# Reshaping a nanobody against a bacterial MoaD/ThiS family protein

The site on this bacterial MoaD/ThiS family protein posed a problem of mixed chemistry. Hydrophobic side chains from a helix and a neighbouring strand lay among lysines, glutamates and an arginine, so a binder had to cover greasy surface while accommodating charges that prefer water. All structures and outcomes here came from computation, not experiment.

Target sequence: MVTVKIIFRGELTRWAGRREVEAELPTGSTIQALGKKLALLCGDSFAKHALTKAGSFQPHVAVFADGVHIGRLNGTQTVLTDGKVELMLLPTYEGG

Starting nanobody: QVQLVESGGGLVQAGGSLRLSCAASGYSISRYNMGWFRQAPGKEREGVAAMDSDGTFRLYADSVKGRFTISRDKGKNTVYLQMDSLKPEDTATYYCAAIGSLFPPGPDTQWGQGTQVTVSS

Co-folded model of the target and the binder:
């Protein structure tokens, strides 16, 4: 099992209804798999604003794993292999 | 008709432990996401811990992380909440539920009757 501390920033805090949660899931799970499980358990308001219907993160949601943007890793296919990981979800709103 | 019966509550001193049980009838717990909630007097019911239907994903509120553990026994059709390092602020009625979501519970959530946990300082 891997433990993931999930920190919601900005307006995502309002949609999730809290600043952070802690999840446990199988070692080797991807960030995409985690996102899908969060959608199931964190409620519709969070799911609508943070995720697409396919379970990917919305384009305006930046995801950082232990401070590293997942785009510098394997994106949503980044594998959670450590015993503890910190994910930060940050909405990024740019013009258009 | 789905029925959930919580048990295992009681009076405990701060720092102590309790294990809550939630026995389900009318369905298999392995078909549903299961959650524990609590409600203190004058407060809204809040989600504490959840487990997804296949039992591999667990979600905890930050207020209980590292102290509470959700688990299940499929053979007994029972969900558990192990509560360690209890604090007076954990005092509440604890409810088990088959859930759609933990934060907040959906309108169709099916609740048990609750079990009282009281933590004295």
């Amino acid at each position: 099992m891997v433990t993931v501390k999930i920190i919601f920033r900005g307006e995502l805090t309002r949609w999730a209804g809290r600043r952070e949660v802690e999840a446990e899931l199988p070692t080797g799970s991807t960030i995409q798999a985690l996102g899908k499980k969060l959608a199931l358990l964190c409620g519709d308001s969070f799911a609508k604003h943070a995720l697409t219907k396919a379970g990917s993160f919305q384009p305006h949601v930046a995801v950082f794993a232990d401070g590293v943007h997942i785009g510098r890793l394997n994106g949503t296919q980044t594998v959670l292999t450590d015993g503890k990981v910190e994910l930060m979800l940050l909405p990024t709103y740019e013009g258009g | 008709q789905v029925q959930l019966v919580e048990s295992g509550g009681g009076l405990v001193q701060a720092g102590g432990s309790l294990r809550l049980s939630c026995a389900a009838s009318g369905y298999s717990i392995s078909r549903y996401n299961m959650g524990w909630f609590r409600q203190a007097p004058g407060k809204e019911r809040e989600g504490v811990a959840a487990m997804d239907s296949d039992g591999t994903f667990r979600l905890y509120a930050d207020s209980v992380k590292g102290r509470f553990t959700i688990s299940r026994d499929k053979g007994k059709n029972t969900v558990y909440l192990q509560m360690d390092s209890l604090k007076p602020e954990d005092t509440a009625t604890y409810y088990c539920a088959a859930i759609g979501s933990l934060f907040p519970p959906g309108p169709d959530t099916q609740w048990g009757q609750g079990t009282q946990v009281t933590v004295s300082s």

Numbering is sequential along each chain and follows no antibody scheme. At the start, the binder's second recognition loop, CDR2, lay across both helix and strand, with its Arg58 and the framework's Tyr60 making backbone hydrogen bonds to target Glu24 and Glu22. CDR1 and CDR3 met the helix at target Leu41. Each variant was made by changing residues in the running best, initially this nanobody, and was compared with it.

1. The first variant put serine in place of Ala50, glycine in place of both Asp52 and Asp54, and lysine in place of Ser101. Ala50 and Ser101 had touched target Leu41, and both aspartates had formed salt bridges with target Lys37. When these changes were introduced, the predicted verdict for binding was severe impairment. No reliable binding geometry emerged. Two glycines may have loosened CDR2, since glycine frees a backbone to adopt many shapes.

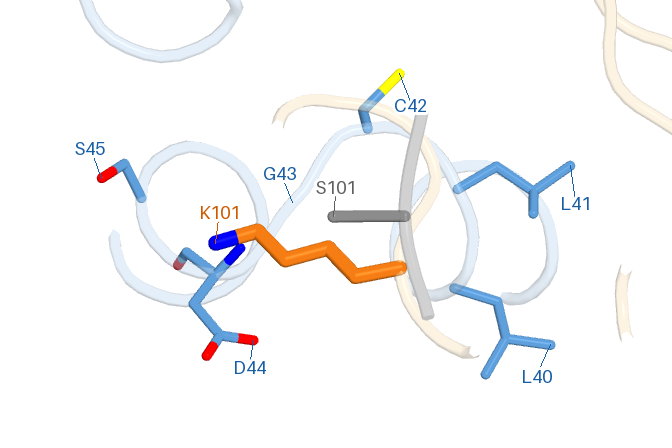
Lysine (orange) in place of Ser101 (gray), with target residues Leu40 to Ser45 in blue. The close-ups each come from a single predicted structure, whose polar contacts are dashed; the text goes by what most predictions agree on, which may be fewer bonds.

2. Next came isoleucine in place of Thr56, valine in place of Ile99, threonine in place of Ser101 and leucine in place of Phe103. On the target, Thr56 had met Pro26, Ile99 and Ser101 had bordered Leu41, and Phe103 had covered Arg18 and Val21. Under these changes, predicted affinity moved sharply downward. The binder could not be placed with confidence, perhaps because the smaller CDR3 side chains buried less surface.

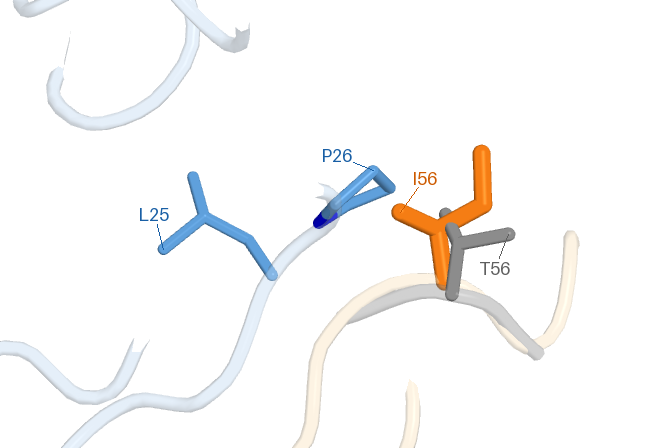
Isoleucine in place of Thr56, beside target Leu25 and Pro26.

3. This variant had methionine in place of both Phe57 and Ser101. The ring had rested among target Ala23, Leu25, Leu34, Lys37 and Leu41, the last also touched by the serine. The model suggested that this left affinity far lower than before. No dependable complex resulted. Methionine is hydrophobic but flexible, and may have replaced a broad, rigid ring poorly.

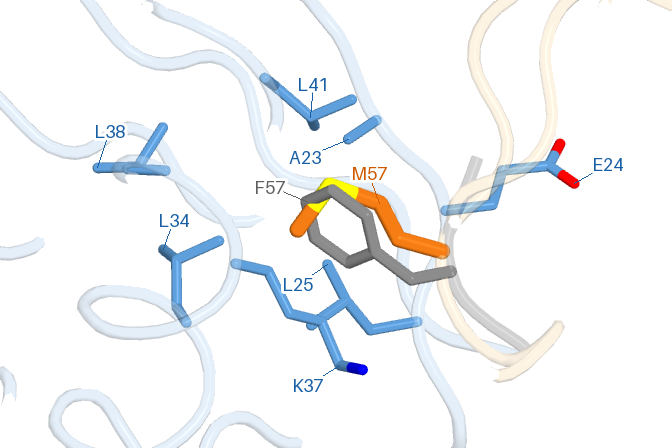
Methionine in place of Phe57, among target Ala23, Leu25, Lys37 and Leu41.

4. Three changes were made to CDR3: lysine in place of Gly100, aspartate in place of Gly106 and serine in place of Asp108. Only Gly100 had grazed the target, at Leu40 and Leu41. The predicted outcome for binding was an improvement, and this became the running best. Lys100 made the same faint contacts, while Ser101 eased away from target Leu41. The contacts did not explain the gain, though replacing glycines may have steadied the loop.

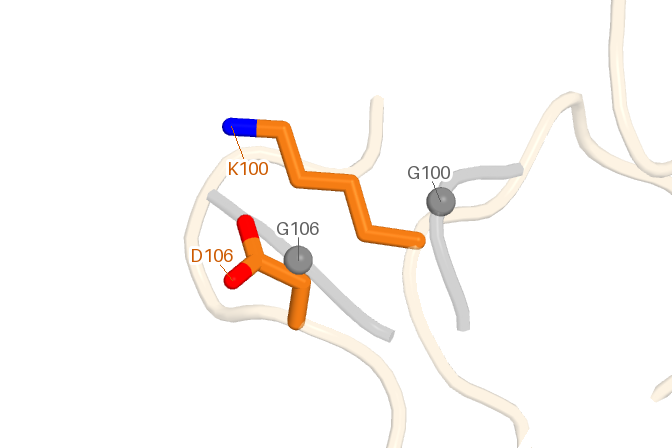
Lysine in place of Gly100 and aspartate in place of Gly106, with no target residue close enough to draw.

5. The next variant had asparagine in place of Arg31, glycine in place of Lys100 and serine in place of Asp106. Of these, only Lys100 had brushed target Leu40 and Leu41. When the changes were introduced, the computed verdict for binding was impairment. None of the new residues made steady contact. Restoring a glycine may have returned some flexibility to CDR3.

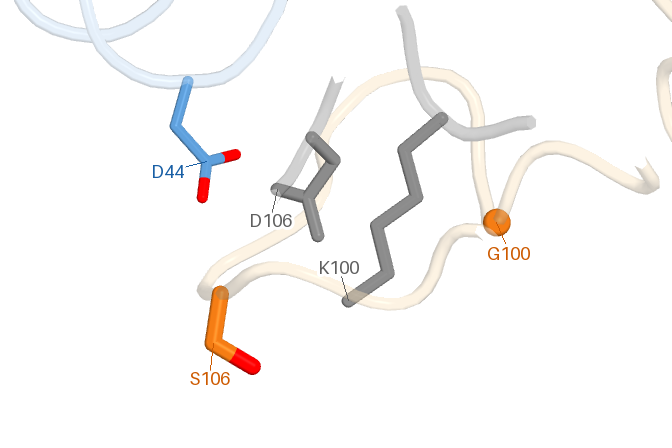
Glycine in place of Lys100 and serine in place of Asp106, shown with target Asp44.

6. Leucine went in place of Ile29, which had made no lasting contact, and phenylalanine in place of Leu102, whose backbone had hydrogen-bonded to that of target Leu41. Under this pair, predicted affinity moved upward, and both were carried forward. Phe102 kept the bond, and its neighbour Phe103 gained contact with target Ala16 and Cys42, although Ala50 lost its contact with target Leu41. The benefit may have been indirect, through better seating of Phe103.

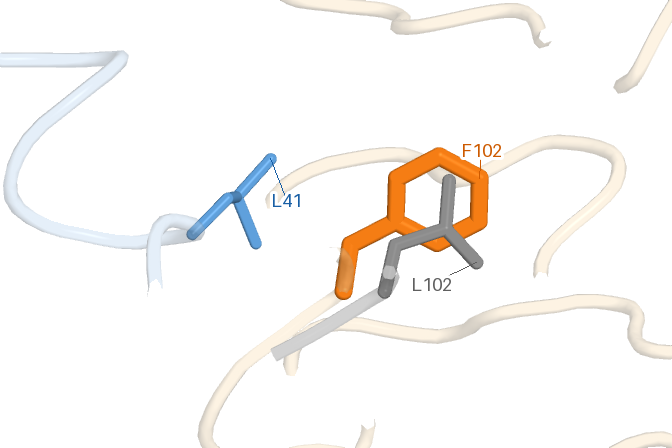
Phenylalanine in place of Leu102, beside target Leu41.

7. This variant put glycine in place of Arg58 and tyrosine in place of Phe102, which had made backbone hydrogen bonds to target Glu24 and Leu41, respectively. The model suggested that this left affinity much lower than before. The binder's placement became uncertain. Backbone bonds need no side chain, but glycine may have weakened the extended shape that presented one.

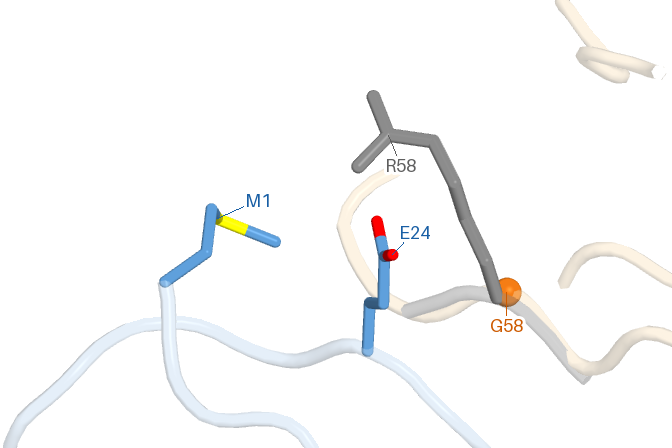
Glycine in place of Arg58, near target Met1 and Glu24.

8. Four changes were made: lysine in place of Asn33, phenylalanine in place of Leu59, and methionine in place of both Ile99 and Phe102. All four old residues had adjoined target Leu41, and Leu59 had also touched target Val21 and Ala23. The predicted outcome for binding was a steep decline. No trustworthy arrangement was found, possibly because larger side chains at 33 and 59 crowded the helix.

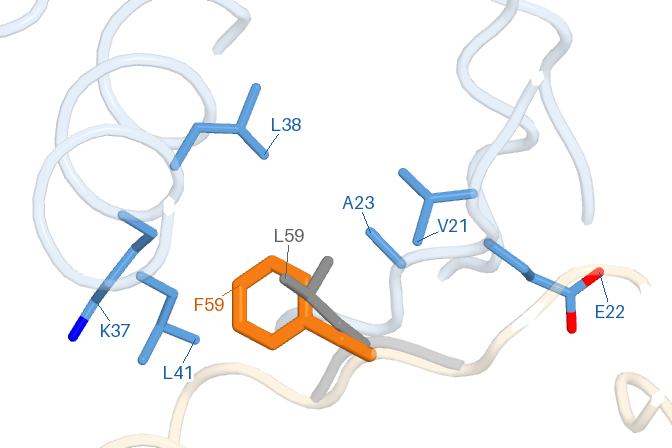
Phenylalanine in place of Leu59, near target Val21, Ala23, Leu38 and Leu41.

9. Glutamine went in place of Leu59, and glycine in place of Ser101. The leucine had lain against target Val21, Ala23 and Leu41, while the serine had skimmed target Leu41 to Gly43. When these were introduced, the predicted verdict for binding was heavy impairment. The complex was too uncertain to read. Burying a polar amide against hydrocarbon would plausibly have cost hydrogen bonds to water without replacing them.

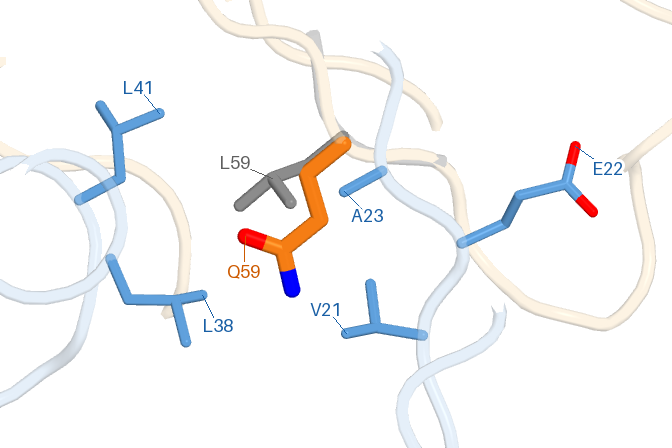
Glutamine in place of Leu59, near target Val21, Ala23 and Leu41.

10. Next came arginine in place of Asp52, the salt-bridge partner of target Lys37, and glutamate in place of Pro104, which had lightly touched target Gly43. Under these changes, computed affinity moved far downward. No settled geometry emerged. Repulsion between the arginine and the target's lysine was one possible cause.

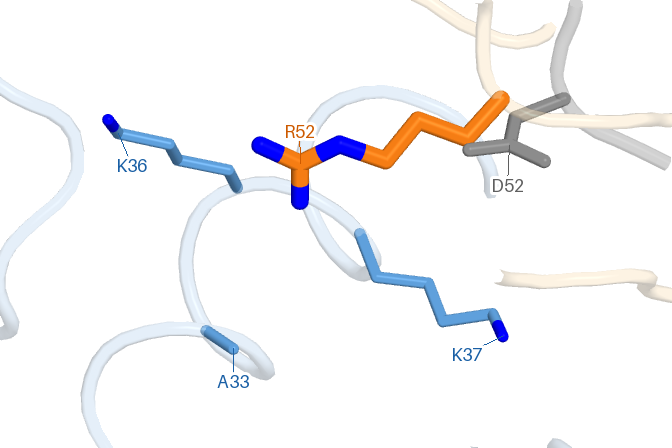
Arginine in place of Asp52, near target Ala33, Lys36 and Lys37.

11. This variant had alanine in place of Phe57, aspartate in place of Ser101 and glycine in place of Phe103. On the target, Phe57 had bridged strand and helix, Ser101 had skimmed the helix end, and Phe103 had contacted Ala16, Arg18, Cys42, Gly43 and Phe46. The model suggested that this left affinity far lower than before. It could not position the binder reliably. Removing both rings probably left two hydrophobic patches uncovered.

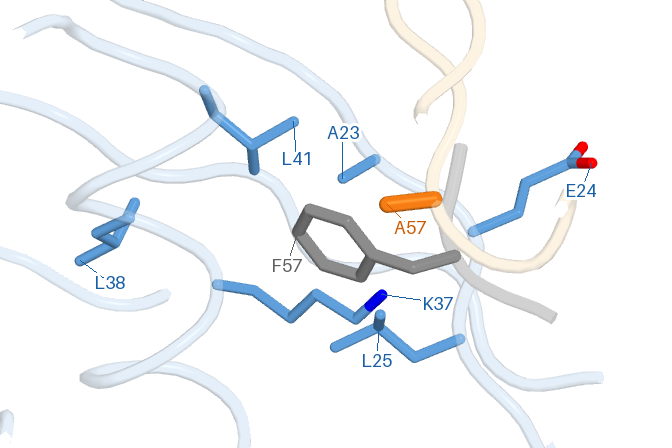
Alanine in place of Phe57, among target Ala23, Leu25, Leu38 and Leu41.

12. Four changes were made: isoleucine in place of Asp52, asparagine in place of Pro104, threonine in place of Pro105 and tyrosine in place of Thr109. Asp52 had paired with target Lys37, Pro104 had grazed target Gly43, and the others had made no steady contact. The predicted outcome for binding was an improvement, and all four joined the running best. Only Ile52 touched the target, lying against Lys37, Leu40 and Leu41. Ala50 regained target Leu41, Leu59 traded target Val21 for Leu38, and Ser101 hydrogen-bonded to the backbone of target Cys42. The salt bridges from positions 52 and 54 both disappeared. Exposed ion pairs often contribute little, and a lysine's stem is hydrocarbon, so hydrophobic burial may have outweighed their loss, though no change was tested alone.

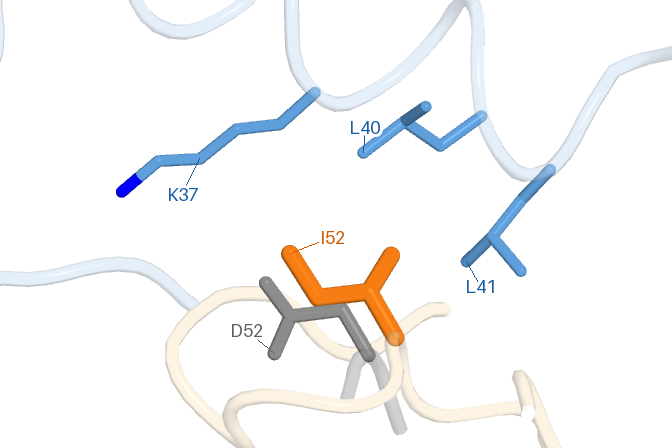
Isoleucine in place of Asp52, beside target Lys37, Leu40 and Leu41.

13. Isoleucine went in place of Phe102, and glycine in place of Phe103. Phe102 had touched target Arg18 and bonded to the backbone of target Leu41, while Phe103 had nestled among target Phe8, Ala16, Arg18, Cys42 and Phe46. When these were introduced, the predicted verdict for binding was severe impairment. The binder shifted: Ile102 made no steady contact, Gly103 brushed a different patch, and Asn33 and Ala50 slid from target Leu41 to Leu40. The rings had probably helped fix the binder's position.

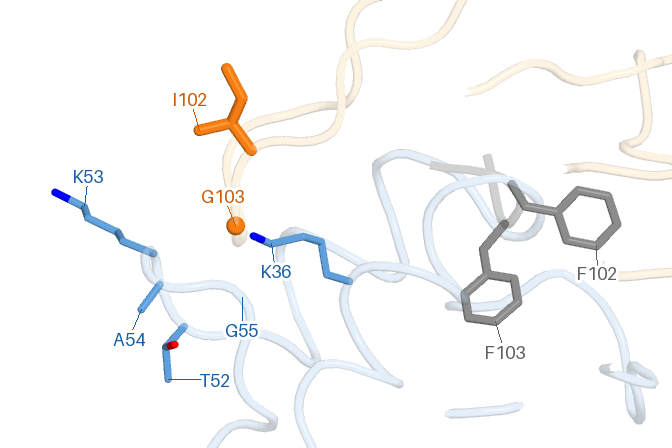
Glycine in place of Phe103 and isoleucine in place of Phe102, with target Lys36 and Thr52 to Gly55.

14. Next came serine in place of Ala50, isoleucine in place of Phe57 and glutamine in place of Phe102. All three old residues had contacted target Leu41, with Phe57 also reaching across to the strand. Under these changes, modelled affinity moved steeply downward. The new contacts could not be established. Added polarity near that leucine, or loss of the flat ring at 57, may have spoiled the fit.

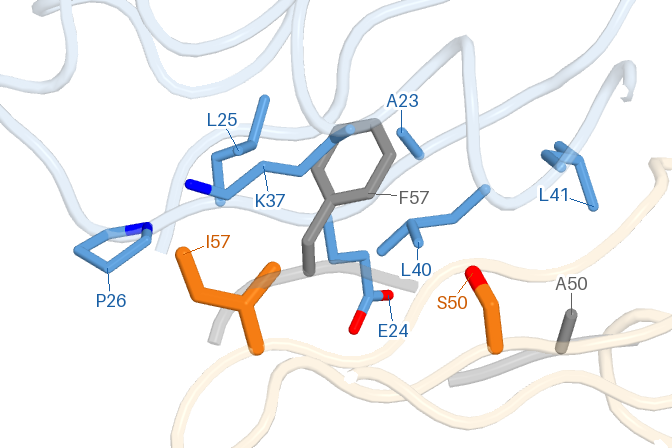
Isoleucine in place of Phe57 and serine in place of Ala50, near target Ala23, Leu25, Lys37 and Leu41.

15. This variant put proline in place of both Ile99 and Asn104, and threonine in place of Tyr109. Only Ile99 had rested against the target, at Leu41. The model suggested that this left affinity much lower than before. No convincing complex formed. Pro104 and Thr109 had been tolerated earlier, so suspicion fell on Pro99, which lacks a backbone NH and may have distorted the base of CDR3.

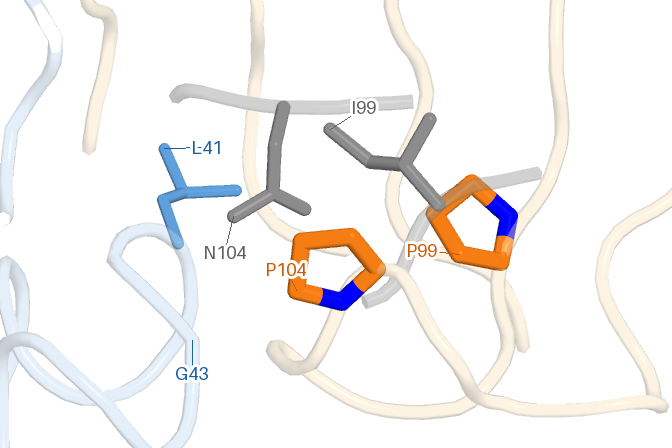
Proline in place of both Asn104 and Ile99, with target Leu41 and Gly43.

16. Two changes were made: histidine in place of Arg58, which had bonded to the backbone of target Glu24, and alanine in place of Phe103, which had reached target Phe8, Phe46 and their neighbours. The predicted outcome for binding was a large decline. The binding geometry was unresolved. A methyl group probably could not fill the space the ring had occupied, although histidine may also have contributed.

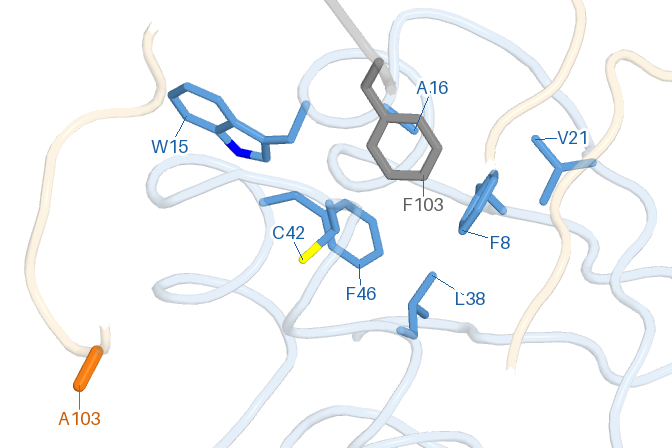
Alanine in place of Phe103, among target Phe8, Ala16, Cys42 and Phe46.

17. Serine went in place of Gly55, valine in place of Phe57 and histidine in place of Phe102. Gly55 had made no steady contact, Phe57 had spanned strand and helix, and Phe102 had met target Arg18 and Leu41. When these were introduced, the computed verdict for binding was major impairment. The binder again lacked a clear position. Valine may have been too short to span the gap.

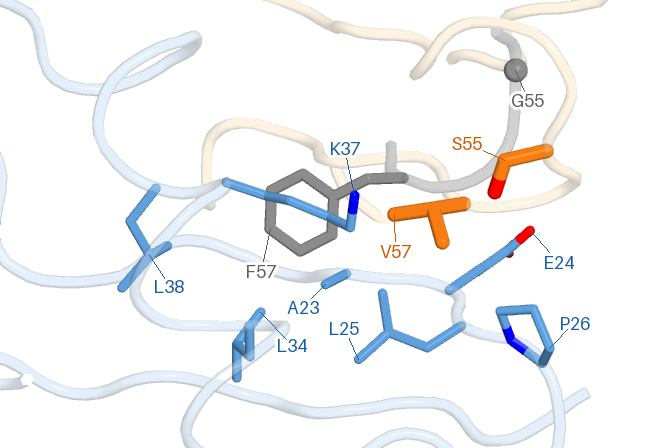
Valine in place of Phe57 and serine in place of Gly55, near target Ala23, Leu25, Lys37 and Leu38.

18. This variant had isoleucine in place of Thr56, lysine in place of Arg58, valine in place of Leu59 and asparagine in place of Ser101. On the target, Thr56 had touched Pro26 and hydrogen-bonded to Lys37, Leu59 had met Ala23, Leu38 and Leu41, and Arg58 and Ser101 had bonded to backbone at Glu24 and Cys42. Under these changes, predicted affinity moved far downward. Both bonds to backbone survived, but Ile56 could not bond to target Lys37, and Val59 exchanged target Leu38 for Val21. Binder Lys65 lost its salt bridge to target Glu20, while Asp54 regained one with target Lys37. These mixed shifts did not readily explain so large a drop.

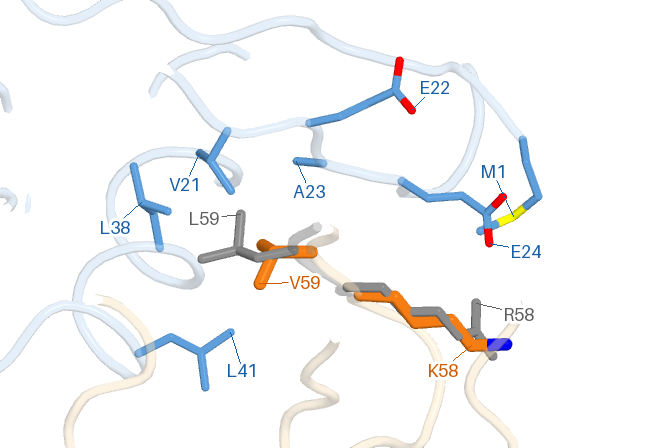
Valine in place of Leu59 and lysine in place of Arg58, near target Val21 to Glu24, Leu38 and Leu41.

The best design overall was variant 12, which also carried the changes from variants 4 and 6. It had a confidently modelled interface and was predicted to bind far better than the starting nanobody.

Final sequence: QVQLVESGGGLVQAGGSLRLSCAASGYSLSRYNMGWFRQAPGKEREGVAAMISDGTFRLYADSVKGRFTISRDKGKNTVYLQMDSLKPEDTATYYCAAIKSFFNTDPSYQWGQGTQVTVSS

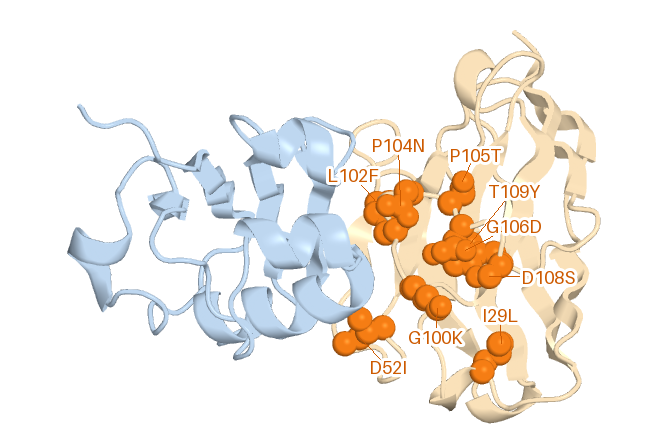
The whole final complex, with the target pale blue, the binder pale orange and side chains that differ from the start as orange spheres.

Because changes always came in groups, the preferences of individual positions remained inferences. The predictions favored a hydrophobic collar around target Leu41, formed by binder Ala50, Ile52, Phe57, Leu59 and Ile99. At 52, a branched hydrophobic side chain accompanied a gain despite the loss of a salt bridge. They also favored phenylalanine at 57 between strand and helix, at 103 against target Phe8 and Phe46, and at 102 beside target Arg18. Hydrogen bonds framed this core, from the binder's backbone at 58, 60 and 102 and from its small polar residues Asn33, Thr56 and Ser101.

The predictions disfavored variants that removed the rings at 57 or 103, altered the size or polarity of Leu59, set a positive charge at 52, put proline at 99 or added glycines to the contacting loops.